Designing a minibinder against HypA

The target, hydrogenase maturation factor HypA from Gammaproteobacteria: MHELSLCQQLLAIVQEQALLQGYRRIKTIYLAVGTLALLEKSAMNLSFDVCAKGTIAEGAELKYVDVPATATCQACQLVVTIHQRYQACPYCHQYLLHVQQGNELIIKAMEAY

The starting minibinder, 63 residues long: MIKISETKDYLTIEDDGKTYRYKKVSRSKNSNNPLYIRDGDYEKDDKPSRAKIMLALFSYILQ

Backbone model:
């Protein structure tokens, strides 16, 4: 499942960075979630609890911030906010949008000790 | 009132005399997208202040 694989990748990153900086426990992980990422947060929380058992991230809380998706219109060269991958440009109404961001999960911050 | 300041190695948020400091960690040598790790003992934070500070942090780093 998509969320389990993301949790395994997330855990690898935060553990590596925490250990490199000398931390011994991760309390909270702050995640920026693109609005196009199709992420089910409840499933993500559950998958993380499973993956984190026995690690320095066990019991850590995931906090999410939604990030608006953006695209560049190839007709008018404007960067616009989008709500779906295939939609008309809100200014020129042509279907020439190229997605720039909004389909990823990014680790932005954590609390550790 | 929240004030945010940033140095090479740290991001600091000040609110009502309290200071919240995050160490900046580069995830790759060419990325301008650092990971922010809170430095210090935060067991003393109350929950409403913590939520407020994290919203301010995200607003700042996400532009």
């Amino acid at each position: 499942m998509h969320e389990l694989s993301l949790c395994q990748q997330l855990l690898a990153i935060v553990q590596e960075q925490a250990l490199l900086q000398g931390y011994r426990r991760i309390k909270t992980i702050y995640l920026a979630v693109g609005t196009l990422a199709l992420l089910e947060k409840s499933a993500m929380n559950l998958s993380f609890d499973v993956c984190a058992k026995g690690t320095i991230a066990e019991g850590a809380e995931l906090k999410y911030v939604d990030v608006p998706a953006t695209a560049t219109c190839q007709a008018c060269q404007l960067v616009v906010t989008i709500h779906q991958r295939y939609q008309a440009c809100p200014y020129c109404h042509q279907y020439l949008l190229h997605v720039q961001q909004g389909n990823e999960l990014i680790i932005k911050a954590m609390e550790a000790y | 009132m929240i004030k945010i300041s940033e140095t090479k190695d740290y991001l600091t948020i000040e609110d009502d005399g309290k200071t919240y400091r995050y160490k900046k960690v580069s995830r790759s040598k060419n990325s301008n997208n650092p990971l922010y790790i809170r430095d210090g003992d935060y067991e003393k934070d109350d929950k409403p202040s913590r939520a407020k500070i994290m919203l301010a942090l995200f607003s700042y780093i996400l532009q």

The site on HypA includes a strand running from Ile106 to Tyr113, further strand residues such as Lys27, Tyr30, Val65 and Val67, the helical residues Ile13, Gln17 and Gln21, and Tyr23 in a loop. The binder pairs its fourth strand with the target's Lys108 and Met110 and lays its helix across Tyr30 and Val65. All structures and binding outcomes here are computed predictions, with no experiment behind them.

Every edit is to the binder. Each design is made from the working design, the best so far, and compared with it.

Can a design with Leu35Gln, Glu43Met and Met54Leu out-bind the starting one? No, it is predicted to fall short. Originally, Leu35 in the fourth strand packs on the target's Gln17, Ile107 and Ala109, loop residue Glu43 forms a salt bridge with its Lys27, and Met54 in the helix rests on its Tyr30. The variant has no reliable modelled pose. Losing a hydrophobic contact or a charge pair could hurt, but the causes cannot be separated.

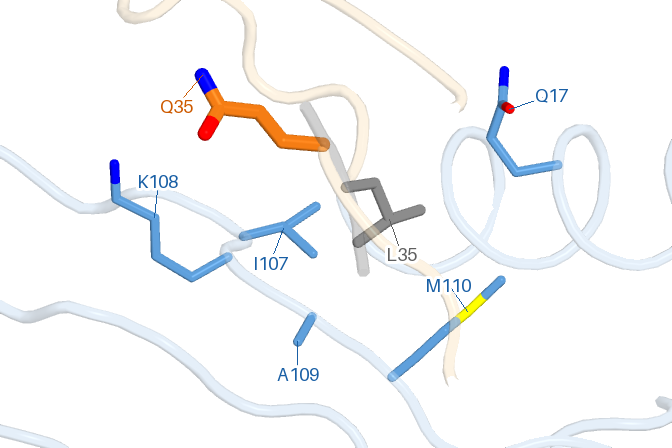
Leu35Gln near the target's Gln17, Ile107 and Ala109, with the old side chain gray, the new one orange and target residues blue. The close-ups each come from a single predicted structure, whose polar contacts are dashed; the description keeps to bonds found in a majority of the models.

Could Arg27Tyr, Arg38Lys and Phe58Tyr weaken the interaction? Unlikely; predicted binding stays similar. In its loop, the binder's Tyr27 keeps arginine's hydrogen bond to the target's Ile107 backbone and adds packing on Ile13. Lys38 preserves the backbone pairing with the target's Met110. In the helix, Tyr58 still covers the target's Tyr30 and Val65 but loses Lys108. Small gains and losses may cancel, and the starting design stays.

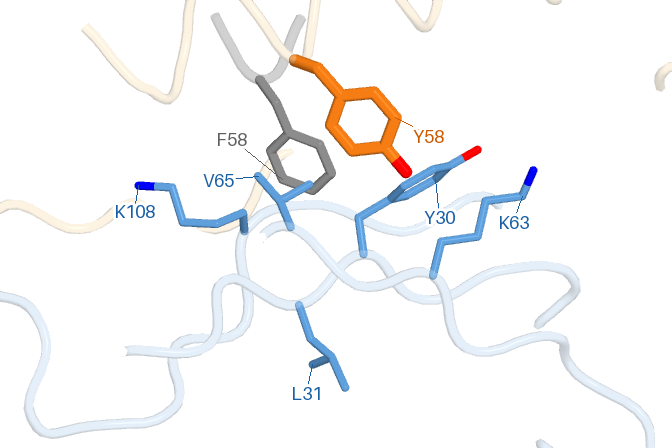
Phe58Tyr beside the target's Tyr30, Val65 and Lys108.

How does Arg27Leu alone look for binding? Promising: predicted binding improves. Leucine gives up the hydrogen bond to the target's Ile107 and packs on its Ile13 and Gln17, while the binder's Tyr42 loses contact with the target's Glu111. A compact hydrophobic side chain seems to suit this helical surface better than a long charged one. This becomes the working design.

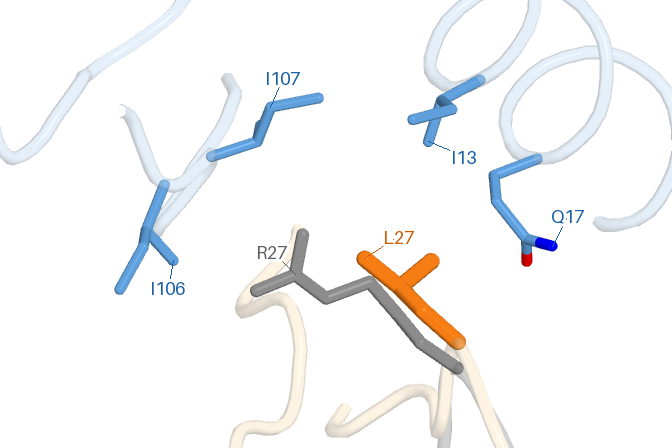
Arg27Leu with the target's Ile13, Gln17 and Ile107.

Is a design with Asn33Trp, Tyr36Glu and Phe58Tyr worth synthesizing for tighter binding? No, it is predicted to bind far worse. Beforehand, loop residue Asn33 grazes the target's Lys108, Tyr36 pairs with its strand and packs on Ala109, and Phe58 covers its Tyr30, Val65 and Lys108. No dependable pose emerges afterwards. Since Tyr58 appeared in an earlier tie, suspicion leans toward the other edits, perhaps the charge placed in the pairing strand.

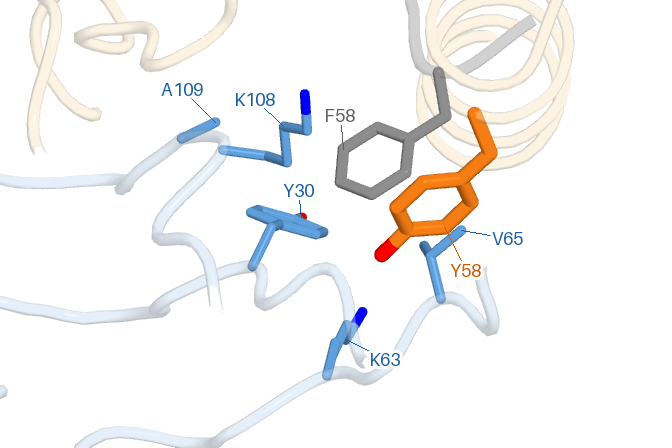
Phe58Tyr with the target's Tyr30, Val65, Lys108 and Ala109.

Can Phe58Leu out-bind the working design? No, the prediction is a tie. Leucine keeps the packing on the target's Tyr30 and Val65 but loses Lys108, and the binder's Tyr42 regains the target's Glu111. This patch apparently does not require an aromatic ring. Phe58 stays for now.

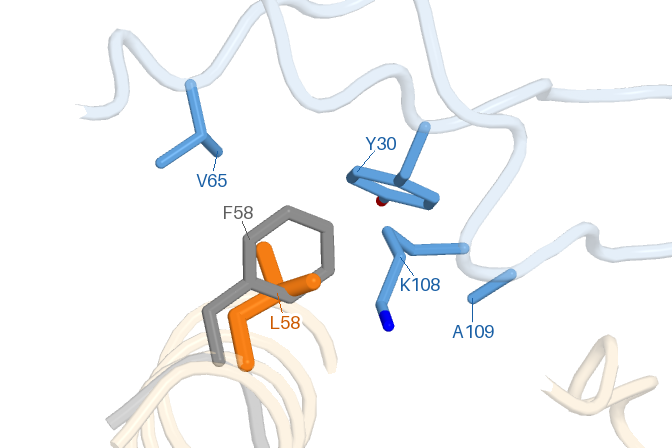
Phe58Leu near the target's Tyr30, Val65 and Lys108.

Could Gly40Pro and Phe58Met weaken the interaction? Unlikely; they are predicted to strengthen it. Gly40, in the loop after the fourth strand, had a backbone hydrogen bond with the target's Ala112. Proline packs on Glu111 instead, and the neighboring Asp39 shifts from the target's Tyr23 to Tyr113. Met58 keeps all of phenylalanine's partners. Proline may steady the loop, though neither edit is tested alone. Both are carried forward.

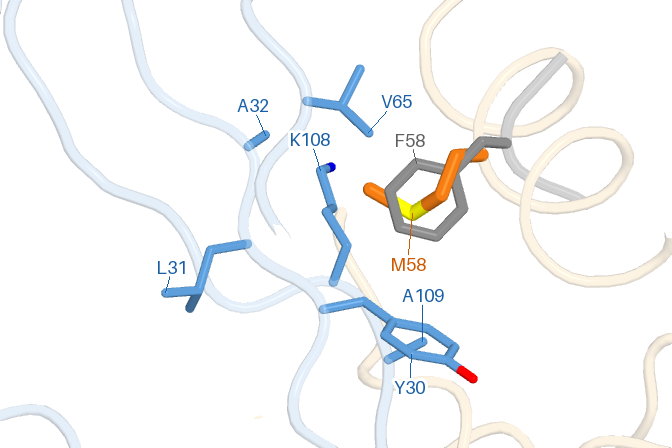
Phe58Met among the target's Tyr30, Ala32, Val65 and Lys108.

How do Asn33Met, Tyr36Met and Ile61Met look for binding? Very poor; predicted binding deteriorates sharply. All three original residues meet the target's Lys108: Asn33 by a hydrogen bond, Tyr36 through the backbone, and Ile61 by packing from the helix. The variant cannot be placed with confidence. Flexible methionines may support this region less well, and the working design stands.

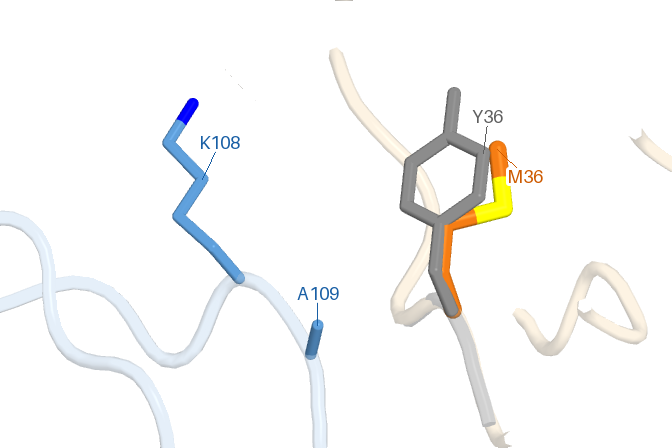
Tyr36Met next to the target's Lys108 and Ala109.

Is a design with Ile37Ala and Met58Trp worth making for tighter binding? No, it is expected to bind far worse. Ile37, in the pairing strand, packs on the target's Tyr23 and Met110, while Met58 lies on its Tyr30, Val65 and Lys108. The new pose is too uncertain to read. Alanine could leave a hollow, tryptophan could crowd its patch, or both.

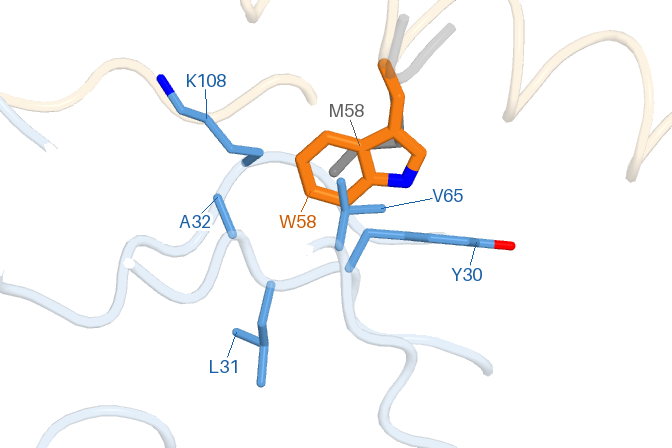
Met58Trp with the target's Tyr30, Ala32, Val65 and Lys108.

Can Pro34Ile, Asp39Lys and Ala51Glu together out-bind the working design? Yes, the prediction says they can. Ile34, like proline, only brushes the target, though a strand-friendly residue may help the pairing. Lys39 packs on the target's Tyr113 as aspartate did. In the helix, Glu51 forms a salt bridge with the target's Lys63 where alanine had no stable contact, while Asn33 loses its hydrogen bond to the target's Lys108. The credit cannot be divided, and all three edits are kept.

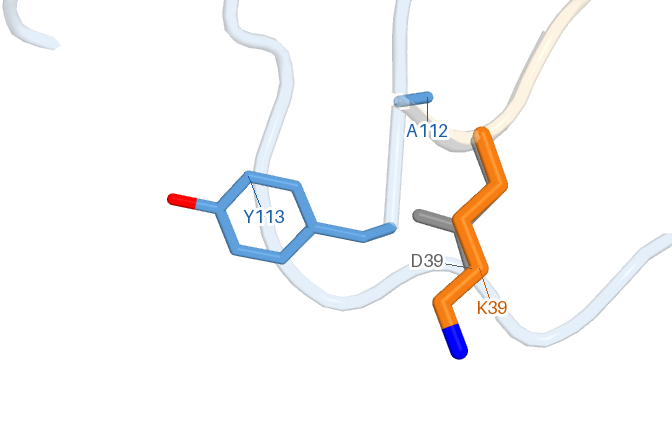
Asp39Lys beside the target's Ala112 and Tyr113.

Could Ser5Thr, Arg21Lys and Ser49Ala weaken the interaction? Unlikely; modelled binding stays about the same. These mild edits fall in the binder's first strand, third strand and helix, and none of the positions has lasting contact with HypA before or after. They are not kept.

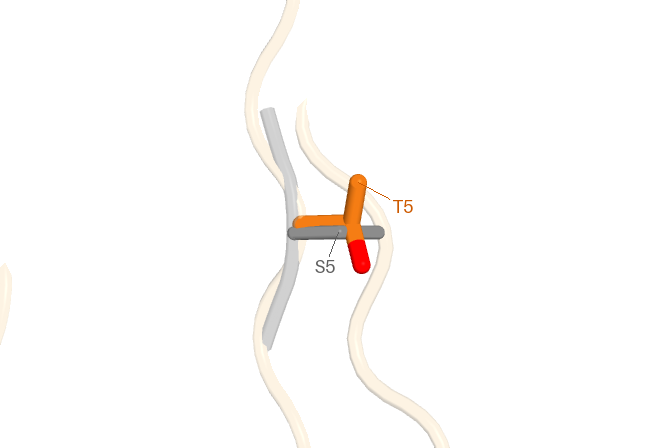
Ser5Thr, with no target residue near enough to be drawn.

How do Tyr22Phe, Tyr42Pro and Leu55Ser look for binding? Promising: computed binding improves. Position 22 in the third strand and position 55 in the helix have no steady target contact either way, and Pro42 gives up tyrosine's hydrogen bond and packing with the target's Tyr113. Elsewhere, the binder's Arg38 gains packing on the target's Glu111, Asp45 moves near that same negative charge, and Met54 leaves the target's Ala109. These contacts do not explain the gain. All three edits join the working design.

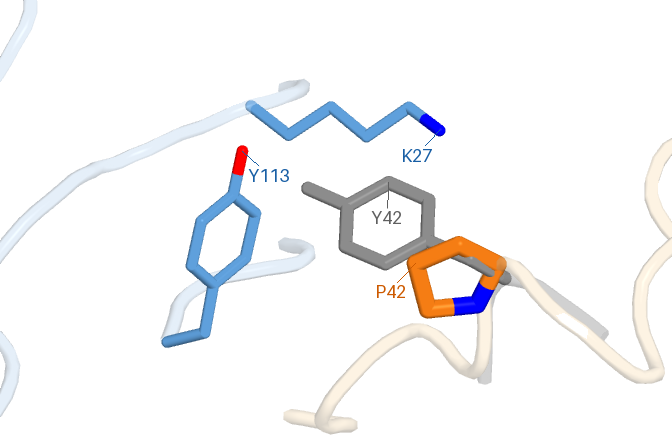
Tyr42Pro near the target's Lys27 and Tyr113.

Is a design with Lys18Met, Lys29Gly and Met58Leu worth synthesizing for tighter binding? Probably not; predicted binding looks unchanged. Positions 18, in the third strand, and 29, in a loop, stay clear of the target. Leu58 holds the target's Tyr30 and Val65 but loses Lys108. The binder's Arg50 gains a hydrogen bond to the target's Tyr30 while approaching the like-charged Lys63, and Met54 loses the target's Glu111. Nothing is carried forward.

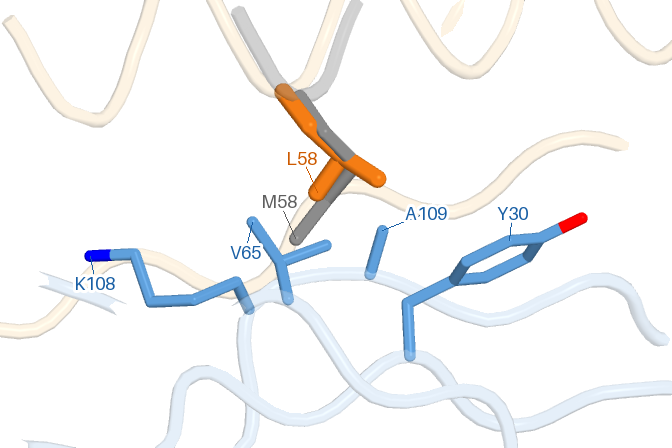
Met58Leu with the target's Tyr30, Val65 and Lys108.

Can Met58Leu alone out-bind the working design? No, it ties in the prediction. Leucine again keeps the target's Tyr30 and Val65 without Lys108, and Arg50 again bonds to Tyr30, while the binder's Leu35 and Met54 lose the target's Lys108 and Glu111, respectively. Met58 stays, but with leucine matching both phenylalanine and methionine, the earlier gain may owe more to Pro40.

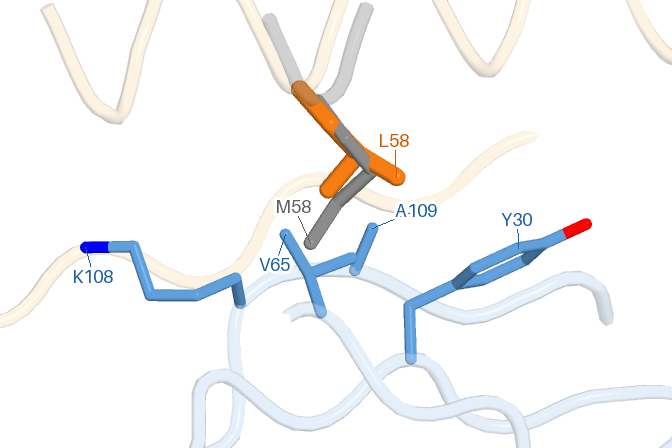
Met58Leu near the target's Tyr30, Val65, Lys108 and Ala109.

Could Ile34Met, Leu35Gln and Leu62Tyr weaken the interaction? Yes, they are predicted to weaken it greatly. Met34 gains a backbone hydrogen bond to the target's Lys108. However, Leu35 had packed on the target's Gln17 and the stretch from Ile107 to Met110, and glutamine retains only Ile107. At the helix end, Tyr62 keeps the target's Ala32, Val67 and Lys108 but loses Val65. Reduced hydrophobic packing is a plausible cause, and the edits are dropped.

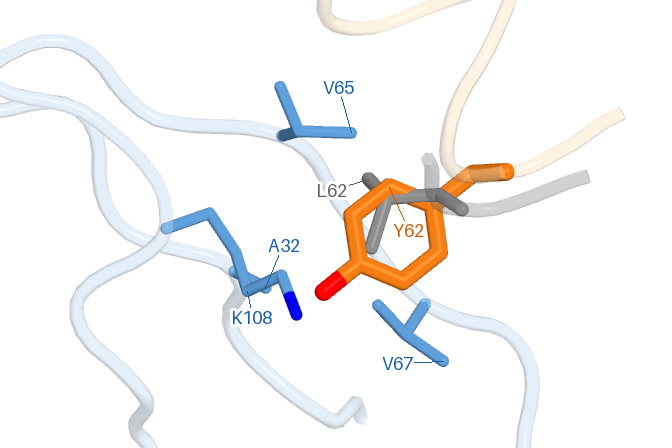
Leu62Tyr among the target's Ala32, Val65, Val67 and Lys108.

How do Leu35Ile, Arg38Ile and Met58Arg look for binding? Very poor; modelled binding falls a long way. Ile35 loses the target's Gln17 and Lys108. Ile38 keeps the backbone pairing but cannot form arginine's salt bridge with the target's Glu111. Arg58 touches only the target's Val65 and brings a positive charge to a largely hydrophobic patch bordered by Lys108. Any of these could contribute, and none is kept.

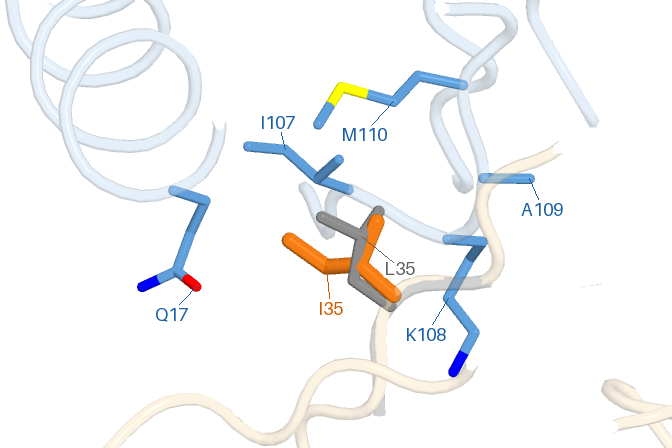
Leu35Ile with the target's Gln17, Ile107, Lys108 and Met110.

Is a design with Leu35Tyr and Lys39Ile worth making for tighter binding? No, it is predicted to bind far worse. Tyr35 forms backbone bonds with the target's Lys108 and Met110 but packs only on Ala109. Ile39 adds packing on the target's Lys27 and Glu111 and bonds to the Ala112 backbone, as Arg38 loses that bond. This suggests the strand pairing has slipped, perhaps because tyrosine fits leucine's place badly. The working design is unchanged.

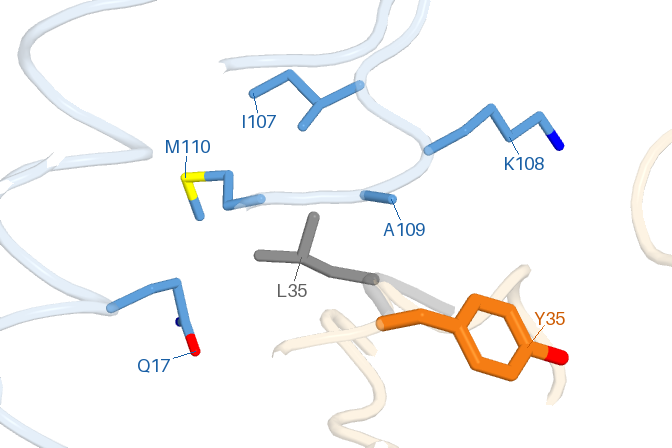
Leu35Tyr near the target's Gln17, Lys108, Ala109 and Met110.

Can Lys18Met alone out-bind the working design? No, a tie is predicted. Neither side chain at this third-strand position makes steady contact with HypA, so the edit has little to act on and is left out.

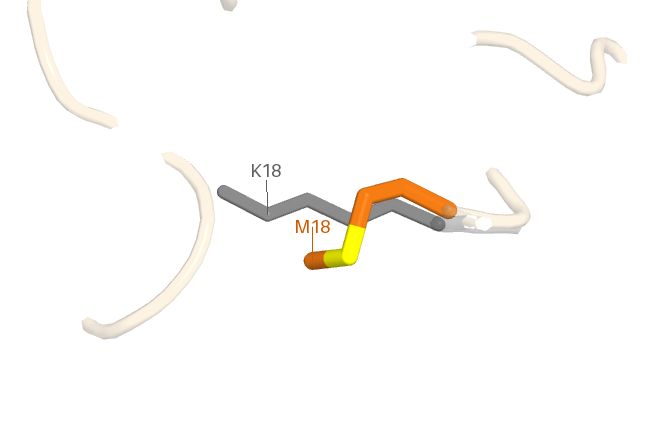
Lys18Met, with no target residue within drawing range.

The best design overall carries Tyr22Phe, Arg27Leu, Pro34Ile, Asp39Lys, Gly40Pro, Tyr42Pro, Ala51Glu, Leu55Ser and Phe58Met. It is predicted to bind far better than the start, with a confidently modelled interface.

Its sequence is: MIKISETKDYLTIEDDGKTYRFKKVSLSKNSNNILYIRKPDPEKDDKPSREKIMSALMSYILQ

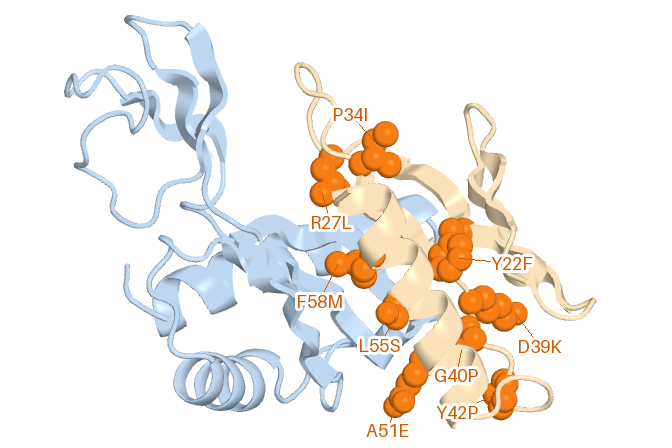
The whole final complex, with the target pale blue, the binder pale orange and side chains that differ from the start as orange spheres.

The predictions favor a binder that pairs a strand with HypA's Lys108, Met110 and Ala112. Along that strand they favor Leu35 against the target's Gln17, Ile107 and Ala109, Tyr36 on its Ala109, Ile37 on its Tyr23 and Met110, and Arg38 opposite its Glu111. Every design replacing Leu35, Tyr36 or Ile37 fares worse, although always with other edits alongside.

On one side, they favor leucine at binder position 27 against the target's Ile13 and Gln17, the only gain traced to a single edit. On the other, Pro40 rests on the target's Lys27 and Glu111 to Tyr113. The binder's helix covers the target's Tyr30, Val65, Val67 and Lys108 with hydrophobic residues at positions 54, 58, 61 and 62, and methionine, leucine or phenylalanine all serve at 58. The salt bridge from Glu51 does not persist in the final model, so it is a weaker guide.

The predictions argue against polar or reshaped side chains at binder position 35, shrinking Ile37, and tryptophan or arginine at 58, with the caution that none of these is tested alone.